# Designing an antibody against a Mucilaginibacter galii protein

The target is the carboxypeptidase regulatory-like domain-containing protein from Mucilaginibacter galii.

Target sequence: MRMPPQTTIEQGIEGHIYKVSGNQMPMKGTQRSKPKALICEVYIYKPTTVKQAQGQGTLYSQINTPLVAKVKTDSAGHYQVKLPVGNYSVFVKEGNQYFASESDGTGNLNPAEVFAGKVTTRNITVNHDAAY

Starting antibody Fv, numbered sequentially along each chain: VH: EVQLQESGPGLVKPSETLSLTCTVSGFSLSDYSVSWVRQPPGKGLEWLGVMYYSGITSYNSVFKSRLTISKDNSKNQVSLKLSSVTAADTAVYYCARYNHEDGELDYWGQGTLVTVSS VL: DIVLTQSPDSLAVSLGERATINCRASESVSMFGISFLHWFQQKPGQPPKLLIYRASNRASGIPDRFSGSGSRTDFTLTISSLQAEDVAVYYCHQAMFVPWTFGGGTKVEIK

Computed backbone of the complex, before any changes:
């Protein structure tokens, strides 16, 4: 019997990465592109604000905070990484650029907080190629 | 000024539930976490668990389901319950503030001795 | 579980002399240049008091005769010139992974 992929870490970050492309506007007779699992690298940094990165919008060419970890997603787009307690920023690496589409009330990009003995879920949908 | 103070019964009978309260001042439980640590007489320190500012809890698995930590932010109180106690649970019980930014237990209460005896 | 082993169990040092306390972790308590290893002082009848956090940072109000060093699995607390008020038990503590653990303690006395 084959078990589905599952989270095996006891503390850190896990999640699924998807990508959407093409026309996302509702139109009669047009089918939207569905999110697809993305096989990619996920780069985890110390908390990073827009001022601590080089780029604009959702794409950054350089992250100026310390790199903490990098991990590759599996065929289901799933990643996991064991991390100490603390705050992090999570980026999807695409070519030479880093994708982050969210910020919190303190300005940190794609934030994730890790608590003792807990696994934090951080899902990311990469949408810079989508038309809205 | 940051202060923590433990309170509760000093004597608990075997098989009963130990129940303690940590009352805090000088900081908000919505901003800081609180951990419980105990020390048997003449022995070292043993971590019990943490109540995060967010309401997330994490426990030392040695205690399994015997241990419950809860809080009431409006009352500035964090509670500890340890069920089915034995003589091995006799200790001084401390609450301590967990500084999430630096990852350490920076302020401690005075401690309260709990004796488990018939 | 991460086991912290302190050595020695007890230490007698003359006033004004150097005291050195070691803590060895059963696995690394450091990641990417950050150590989640802390030192506490406990005097008789008192709660533990934070001395050193993240291996080498003195807590507020701690005299500069106290210093910490080390990384990964091997850590040292040093009291450069022992004072009478430094008679206590010293504990190392890790808060990197659950369960958070303490060393067995080192009792420091005046010789």
């Amino acid at each position: 019997m084959r078990m589905p992929p599952q989270t095996t870490i006891e503390q850190g970050i896990e999640g699924h990465i998807y990508k959407v492309s093409g026309n996302q506007m509702p139109m009669k007779g047009t089918q939207r592109s569905k999110p697809k699992a993305l096989i990619c690298e996920v780069y985890i940094y110390k908390p990073t604000t827009v001022k601590q990165a080089q780029g604009q919008g959702t794409l950054y060419s350089q992250i100026n905070t310390p790199l903490v970890a990098k991990v590759k997603t599996d065929s289901a787009g799933h990643y996991q990484v064991k991390l100490p307690v603390g705050n992090y920023s999570v980026f999807v690496k695409e070519g030479n650029q880093y994708f982050a589409s969210e910020s919190d009330g303190t300005g940190n990009l794609n934030p994730a907080e890790v608590f003792a003995g807990k696994v934090t879920t951080r899902n990311i949908t990469v949408n810079h190629d989508a038309a809205y | 000024e940051v202060q923590l103070q433990e309170s509760g019964p000093g004597l608990v009978k075997p098989s009963e539930t130990l129940s303690l309260t940590c009352t805090v001042s000088g900081f908000s439980l919505s901003d800081y976490s609180v951990s419980w640590v105990r020390q048997p007489p003449g022995k070292g320190l043993e971590w019990l668990g943490v109540m995060y500012y967010s309401g997330i809890t994490s426990y030392n698995s040695v205690f399994k389901s015997r241990l419950t930590i809860s809080k009431d932010n409006s009352k500035n109180q964090v509670s500890l319950k340890l069920s089915s106690v034995t003589a091995a649970d006799t200790a001084v019980y401390y609450c301590a503030r967990y500084n999430h930014e630096d990852g350490e237990l920076d302020y401690w209460g005075q401690g309260t001795l709990v004796t488990v005896s018939s | 579980d991460i086991v912290l082993t302190q050595s020695p169990d007890s230490l007698a040092v003359s006033l004004g002399e150097r005291a050195t306390i070691n803590c060895r972790a059963s696995e690394s308590v450091s990641m990417f240049g950050i150590s989640f290893l802390h030192w506490f002082q406990q005097k008789p009848g008192q709660p533990p008091k934070l001395l050193i956090y993240r291996a080498s940072n003195r807590a507020s109000g701690i005299p500069d005769r106290f210093s910490g060093s080390g990384s990964r699995t091997d850590f040292t607390l040093t009291i450069s010139s022992l004072q009478a008020e430094d008679v206590a038990v010293y504990y190392c503590h890790q808060a990197m992974f659950v369960p958070w653990t303490f060393g067995g303690g080192t009792k420091v006395e005046i010789k």

Every structure and binding effect described here comes from computer prediction rather than laboratory measurement.

## Round 1

Are heavy S58L and light F36K predicted to improve on the starting design? No, they are a large step backward. Heavy S58, in CDR-H2, hydrogen-bonds to the backbone of target A116, while light F36, in CDR-L1, rests against target P84. The variant has no reliable pose, perhaps because leucine lacks the hydroxyl and lysine puts charge on a nonpolar contact.

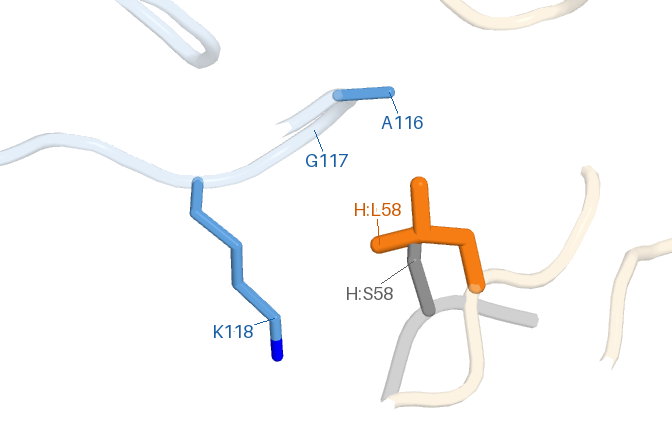
Heavy S58L near target A116, G117 and K118, with the old side chain gray, the new one orange and target residues blue. Throughout, dashed lines are the polar contacts of just the one model drawn; the text follows the consensus of the predictions, so the two can differ.

## Round 2

With light F97W and V98Q, would predicted binding suffer? Yes, badly. In CDR-L3, light F97 lies against target Q11, K82 and L83, and light V98 against target A116 and G117. Both replacements are larger and may crowd these spots, though no dependable pose emerges to confirm it.

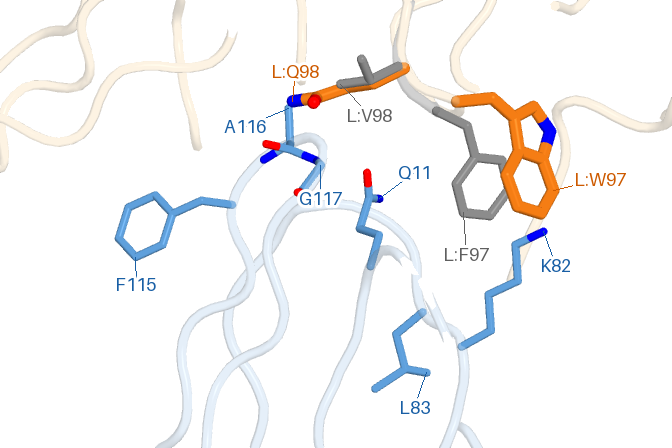
Light F97W and V98Q, overlaid on the earlier pose, near target Q11, K82, L83 and A116.

## Round 3

Should heavy Y53N and D102T be avoided? No, they boost predicted binding, and both carry forward. Heavy Y53, in CDR-H2, touches and hydrogen-bonds to target E113, whereas asparagine makes no lasting contact. Heavy position 102, in CDR-H3, has no stable contact before or after. The contacts don't explain this gain.

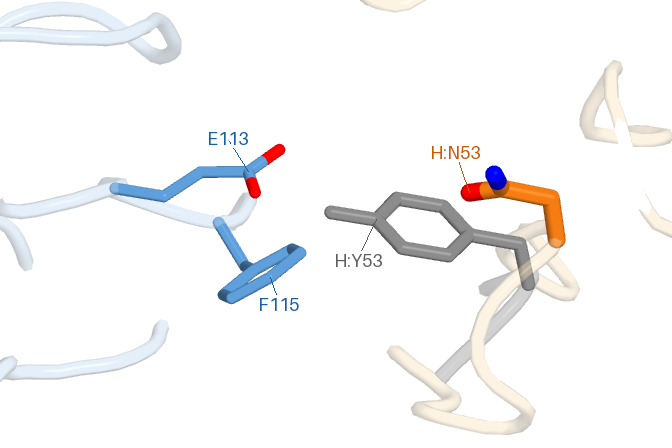
Heavy Y53N beside target E113 and F115.

## Round 4

With heavy Y98F, light A95E and light F97L, is the antibody predicted to bind more tightly than the running best? No, far less tightly. Heavy Y98 in CDR-H3 and light A95 in CDR-L3 only graze target V85, so losing the light F97 ring is a natural suspect. Without a reliable pose, however, the cause stays open.

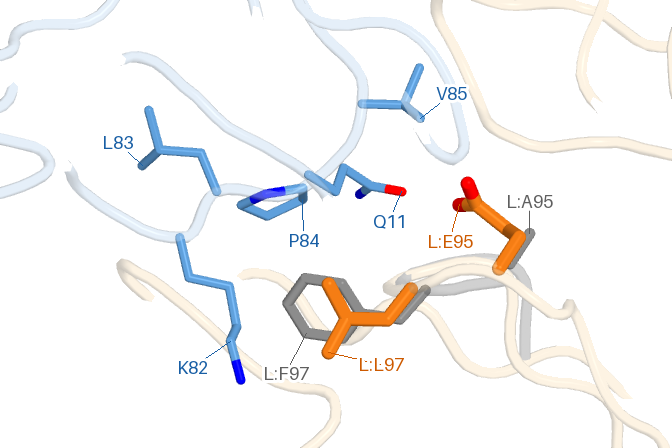
Light F97L and A95E near target Q11, K82, L83 and V85.

## Round 5

Is a variant with heavy S33W and light F32Y predicted to bind worse than the running best? Yes, much worse. Heavy S33, in CDR-H1, has no regular target contact, and light F32, in CDR-L1, sits against target V68 and A69. The model cannot place the variant convincingly. Tryptophan adds much more bulk than tyrosine's hydroxyl, but the two effects cannot be separated here.

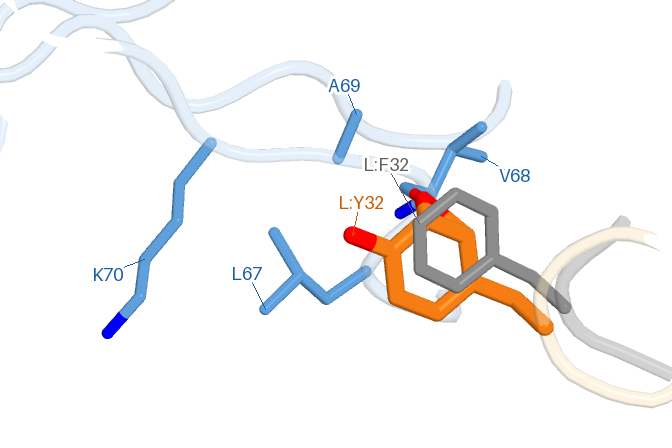
Light F32Y near target L67, V68, A69 and K70.

## Round 6

Are light F32Y, A95E and V98A likely to harm binding? No, the prediction improves greatly, and all three join the running best. Light Y32 trades target A69 for K46, P84 and Y88 while keeping V68, a partly polar patch that plausibly suits tyrosine.

Light A98 leaves target G117, keeps A116 and gains a backbone hydrogen bond to Q11. Light E95 still only brushes target V85, and heavy Y52 stops packing against target A116. No single mutation can take the credit, but light F32Y and A95E are evidently tolerable in this combination.

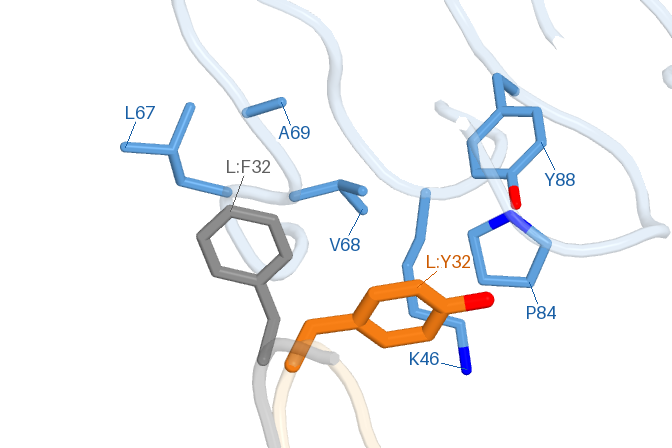
Light F32Y among target K46, V68, P84 and Y88.

## Round 7

Are heavy I56V and light F97L predicted to improve on the running best? No, they are a step backward. In CDR-H2, heavy V56 keeps isoleucine's contacts with target F115 and K118. Light L97 holds target Q11 and K82 but loses L83, suggesting that leucine fills this spot less well than a flat ring.

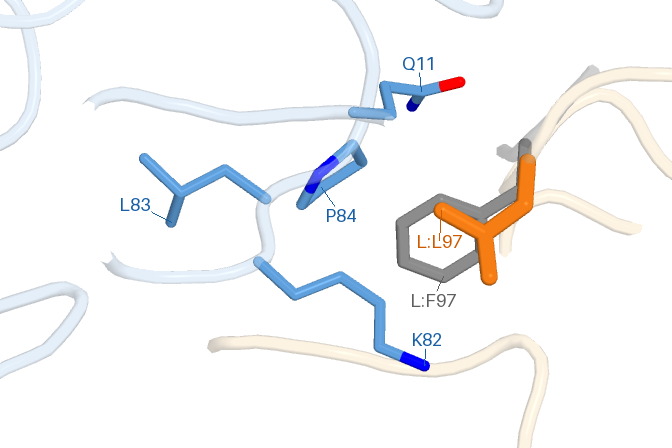
Light F97L beside target Q11, K82 and L83.

## Round 8

With heavy S33W, heavy I56V and light M31L, would modelled binding suffer? Yes, severely. Heavy W33 and Y52 now reach target V85, and heavy V56 keeps its partners. In CDR-L1, however, light L31 retains target P84 but loses L83, while light Y32 gives up target K46 and P84 for A69. The new contacts may come at the cost of the light chain's fit.

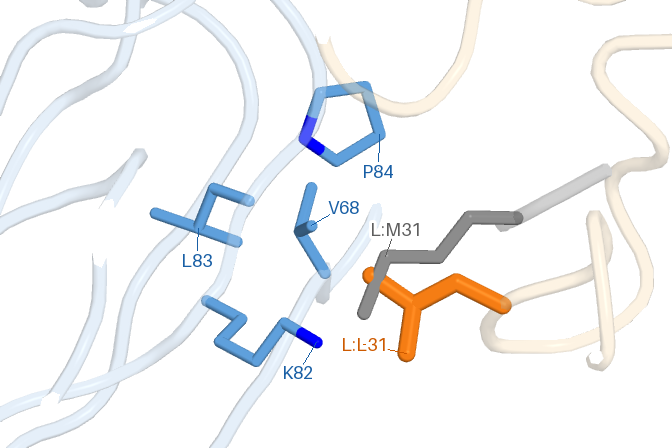
Light M31L near target V68, L83 and P84.

## Round 9

Should heavy H100I, light M31L and light N57T be avoided? As a set, yes: predicted binding drops. Heavy H100, in CDR-H3, barely reaches target N87 and E113, while isoleucine settles against V85, G86 and E113. Light position 57, in CDR-L2, has no steady contact either way.

Light L31 exchanges target L83 for V68, and light Y32 again loses target P84. Branched leucine may fit here less well than flexible methionine.

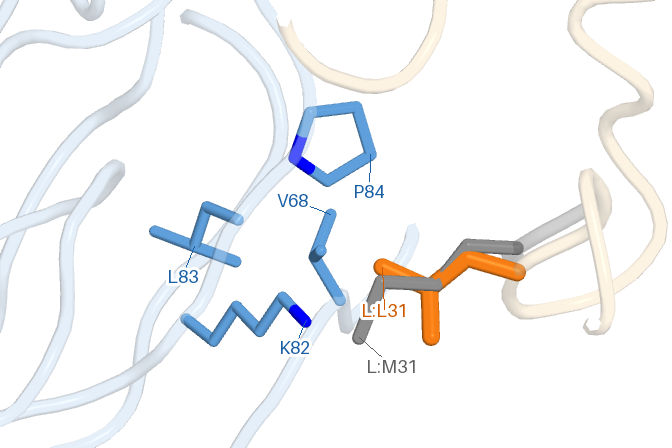
Light M31L beside target V68, K82, L83 and P84.

## Round 10

Does a variant with heavy I56V, heavy Y98F and light F97L bind more tightly than the running best in the model? No, less tightly. Heavy V56 keeps its contacts, and heavy F98 skims target V85 just as tyrosine does. As in round 7, the visible loss is between light position 97 and target L83.

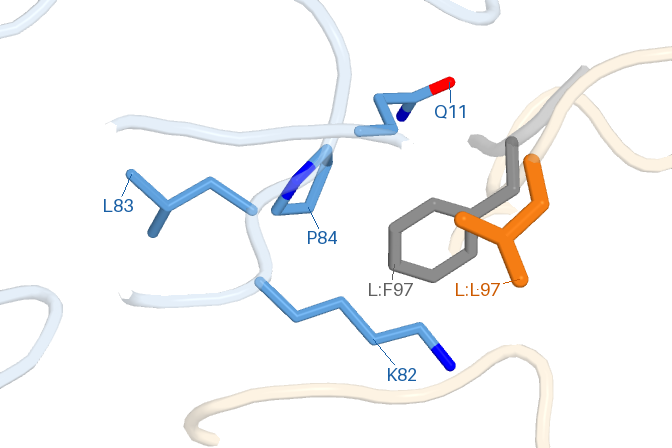
Light F97L near target Q11, K82, L83 and P84.

## Round 11

Is a variant with heavy S58D, light E27Q and light Y32W expected to bind worse than the running best? Yes, far worse, and it has no credible pose. Light E27, in CDR-L1, forms a salt bridge with target K82 that neutral glutamine cannot make. Aspartate brings charge near the target A116 backbone, and tryptophan may overfill the light Y32 site. Any of these could contribute.

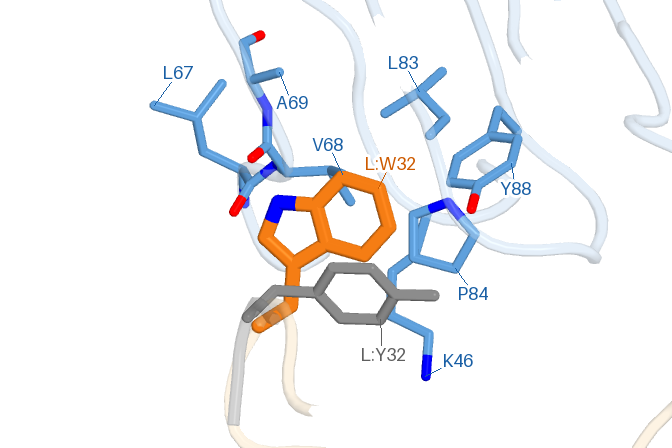
Light Y32W, overlaid on the earlier pose, near target K46, V68, P84 and Y88.

## Round 12

Are heavy S33W and light F36Y likely to harm binding? Yes, the model predicts a large loss and finds no trustworthy pose. Tyrosine adds a hydroxyl to the ring that meets target P84, but the bulk added at heavy position 33 could equally be responsible.

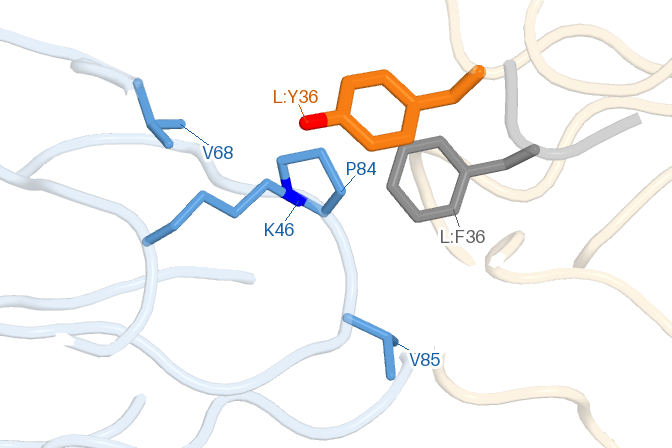
Light F36Y near target K46, V68, P84 and V85.

## Round 13

Are heavy S33W, I56V and H100I predicted to improve on the running best? No, they are a major setback. Heavy W33 gains target V85, heavy V56 keeps target F115 and K118, and heavy I100 lacks even histidine's glancing contacts. These small changes don't account for so large a drop.

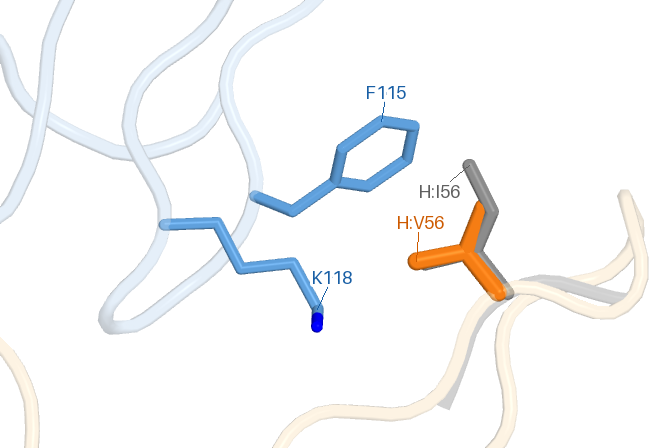
Heavy I56V beside target F115 and K118.

## Round 14

With heavy I56V, light Y32N and light F97D, would predicted binding suffer? Yes, greatly. Light N32 hydrogen-bonds to the backbone of target L67 and V68 and still touches V68, but loses K46, P84 and Y88. Light D97 swaps the ring's packing for a salt bridge to target K82. Heavy V56 holds its contacts, and light M31 picks up target V68. The new polar bonds apparently cannot replace two broad aromatic surfaces.

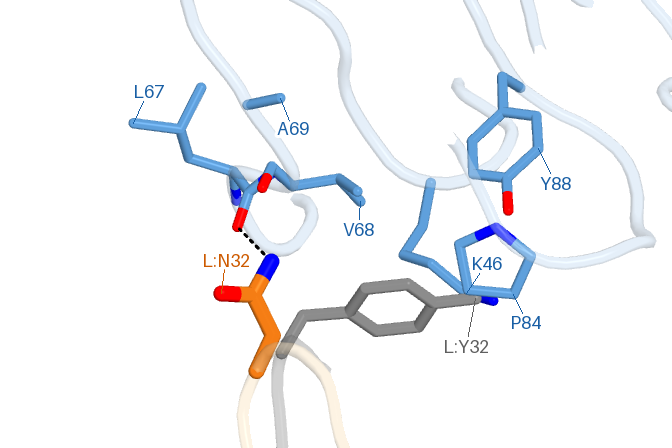
Light Y32N near target L67, V68, P84 and Y88.

## Round 15

Should heavy S33W and light F97L be avoided? Together, yes: computed binding falls sharply. Heavy W33 touches target V85 and heavy W47 gains target A116, but light L97 again misses target L83. Light E27 also loses its salt bridge, and light Y32 leaves target P84. The drop exceeds those of rounds 7 and 10, which also contain light F97L, casting suspicion on the tryptophan.

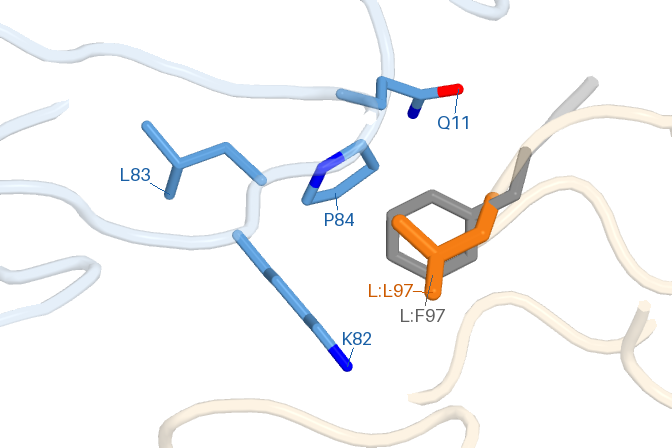
Light F97L alongside target Q11, K82 and L83.

## Round 16

With heavy Y52M and S58V, is binding predicted to be tighter than in the running best? No, it is far weaker, with no reliable pose. These CDR-H2 residues both hydrogen-bond to the backbone of target A116, and heavy Y52 also leans on target F115. Neither replacement has a hydroxyl, which probably removes both bonds.

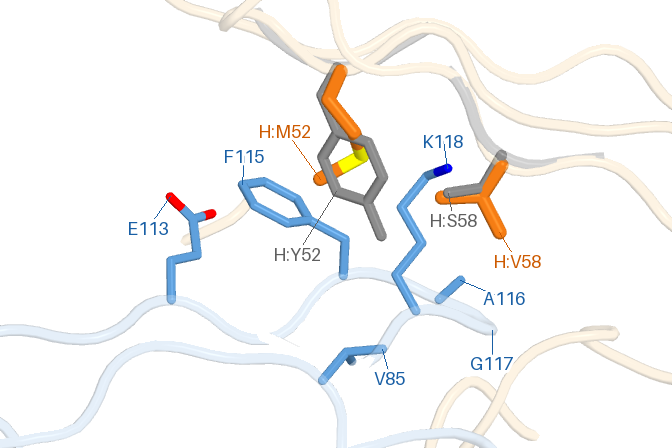
Heavy Y52M and S58V, overlaid on the earlier pose, near target F115, A116 and K118.

## Round 17

Is a variant with heavy S58R, light E27D and light A98G predicted to bind worse than the running best? Yes, much worse, and its placement is uncertain. Arginine is far larger than the serine beside target A116, glycine removes a methyl group from that same contact, and the shorter aspartate may struggle to reach target K82.

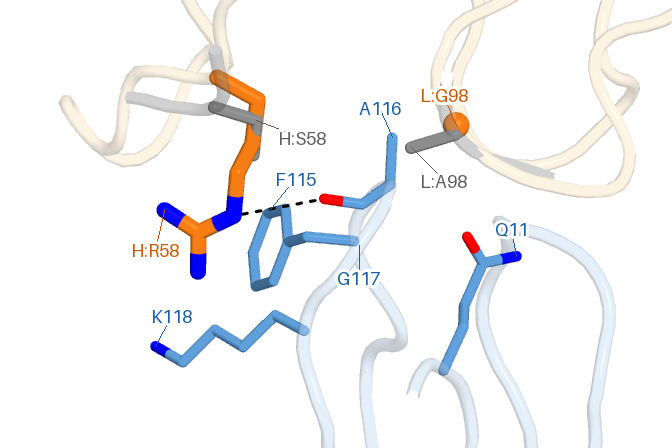
Heavy S58R and light A98G near target Q11, A116 and K118.

## What this target wants

The best design overall comes from round 6 and carries heavy Y53N and D102T with light F32Y, A95E and V98A. It is predicted to bind far better than the start, with moderate confidence in the interface.

Final sequence: VH: EVQLQESGPGLVKPSETLSLTCTVSGFSLSDYSVSWVRQPPGKGLEWLGVMYNSGITSYNSVFKSRLTISKDNSKNQVSLKLSSVTAADTAVYYCARYNHETGELDYWGQGTLVTVSS VL: DIVLTQSPDSLAVSLGERATINCRASESVSMYGISFLHWFQQKPGQPPKLLIYRASNRASGIPDRFSGSGSRTDFTLTISSLQAEDVAVYYCHQEMFAPWTFGGGTKVEIK

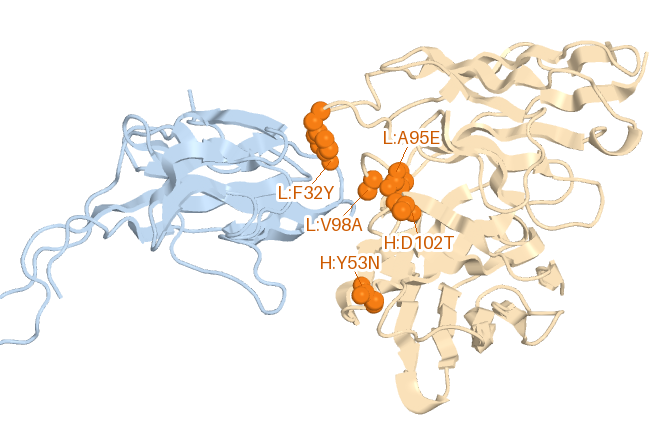
The final complex, with the target pale blue, the binder pale orange and side chains that differ from the start as orange spheres.

Around target P84, the predictions favor broad packing from the light chain: tyrosine at 32, flexible methionine at 31 and phenylalanine at 36. Light M96 adds packing on P84 and backbone hydrogen bonds to target Q11 and V85. Nearby, they favor phenylalanine at light 97, covering target Q11, K82 and L83, and glutamate at light 27, pairing with K82.

Along target F115 to K118, they favor hydroxyls at heavy Y52 and S58 for the A116 backbone, with heavy I56 supplying nonpolar packing and heavy T57 a backbone hydrogen bond to K118. Small light A98 and aromatic light W100 also rest on A116.

Since mutations always come in groups, the warnings are inferences. The predictions argue against tryptophan at heavy 33, replacing heavy S58 or light F97, leucine at light 31, and trading aromatic packing for small polar side chains.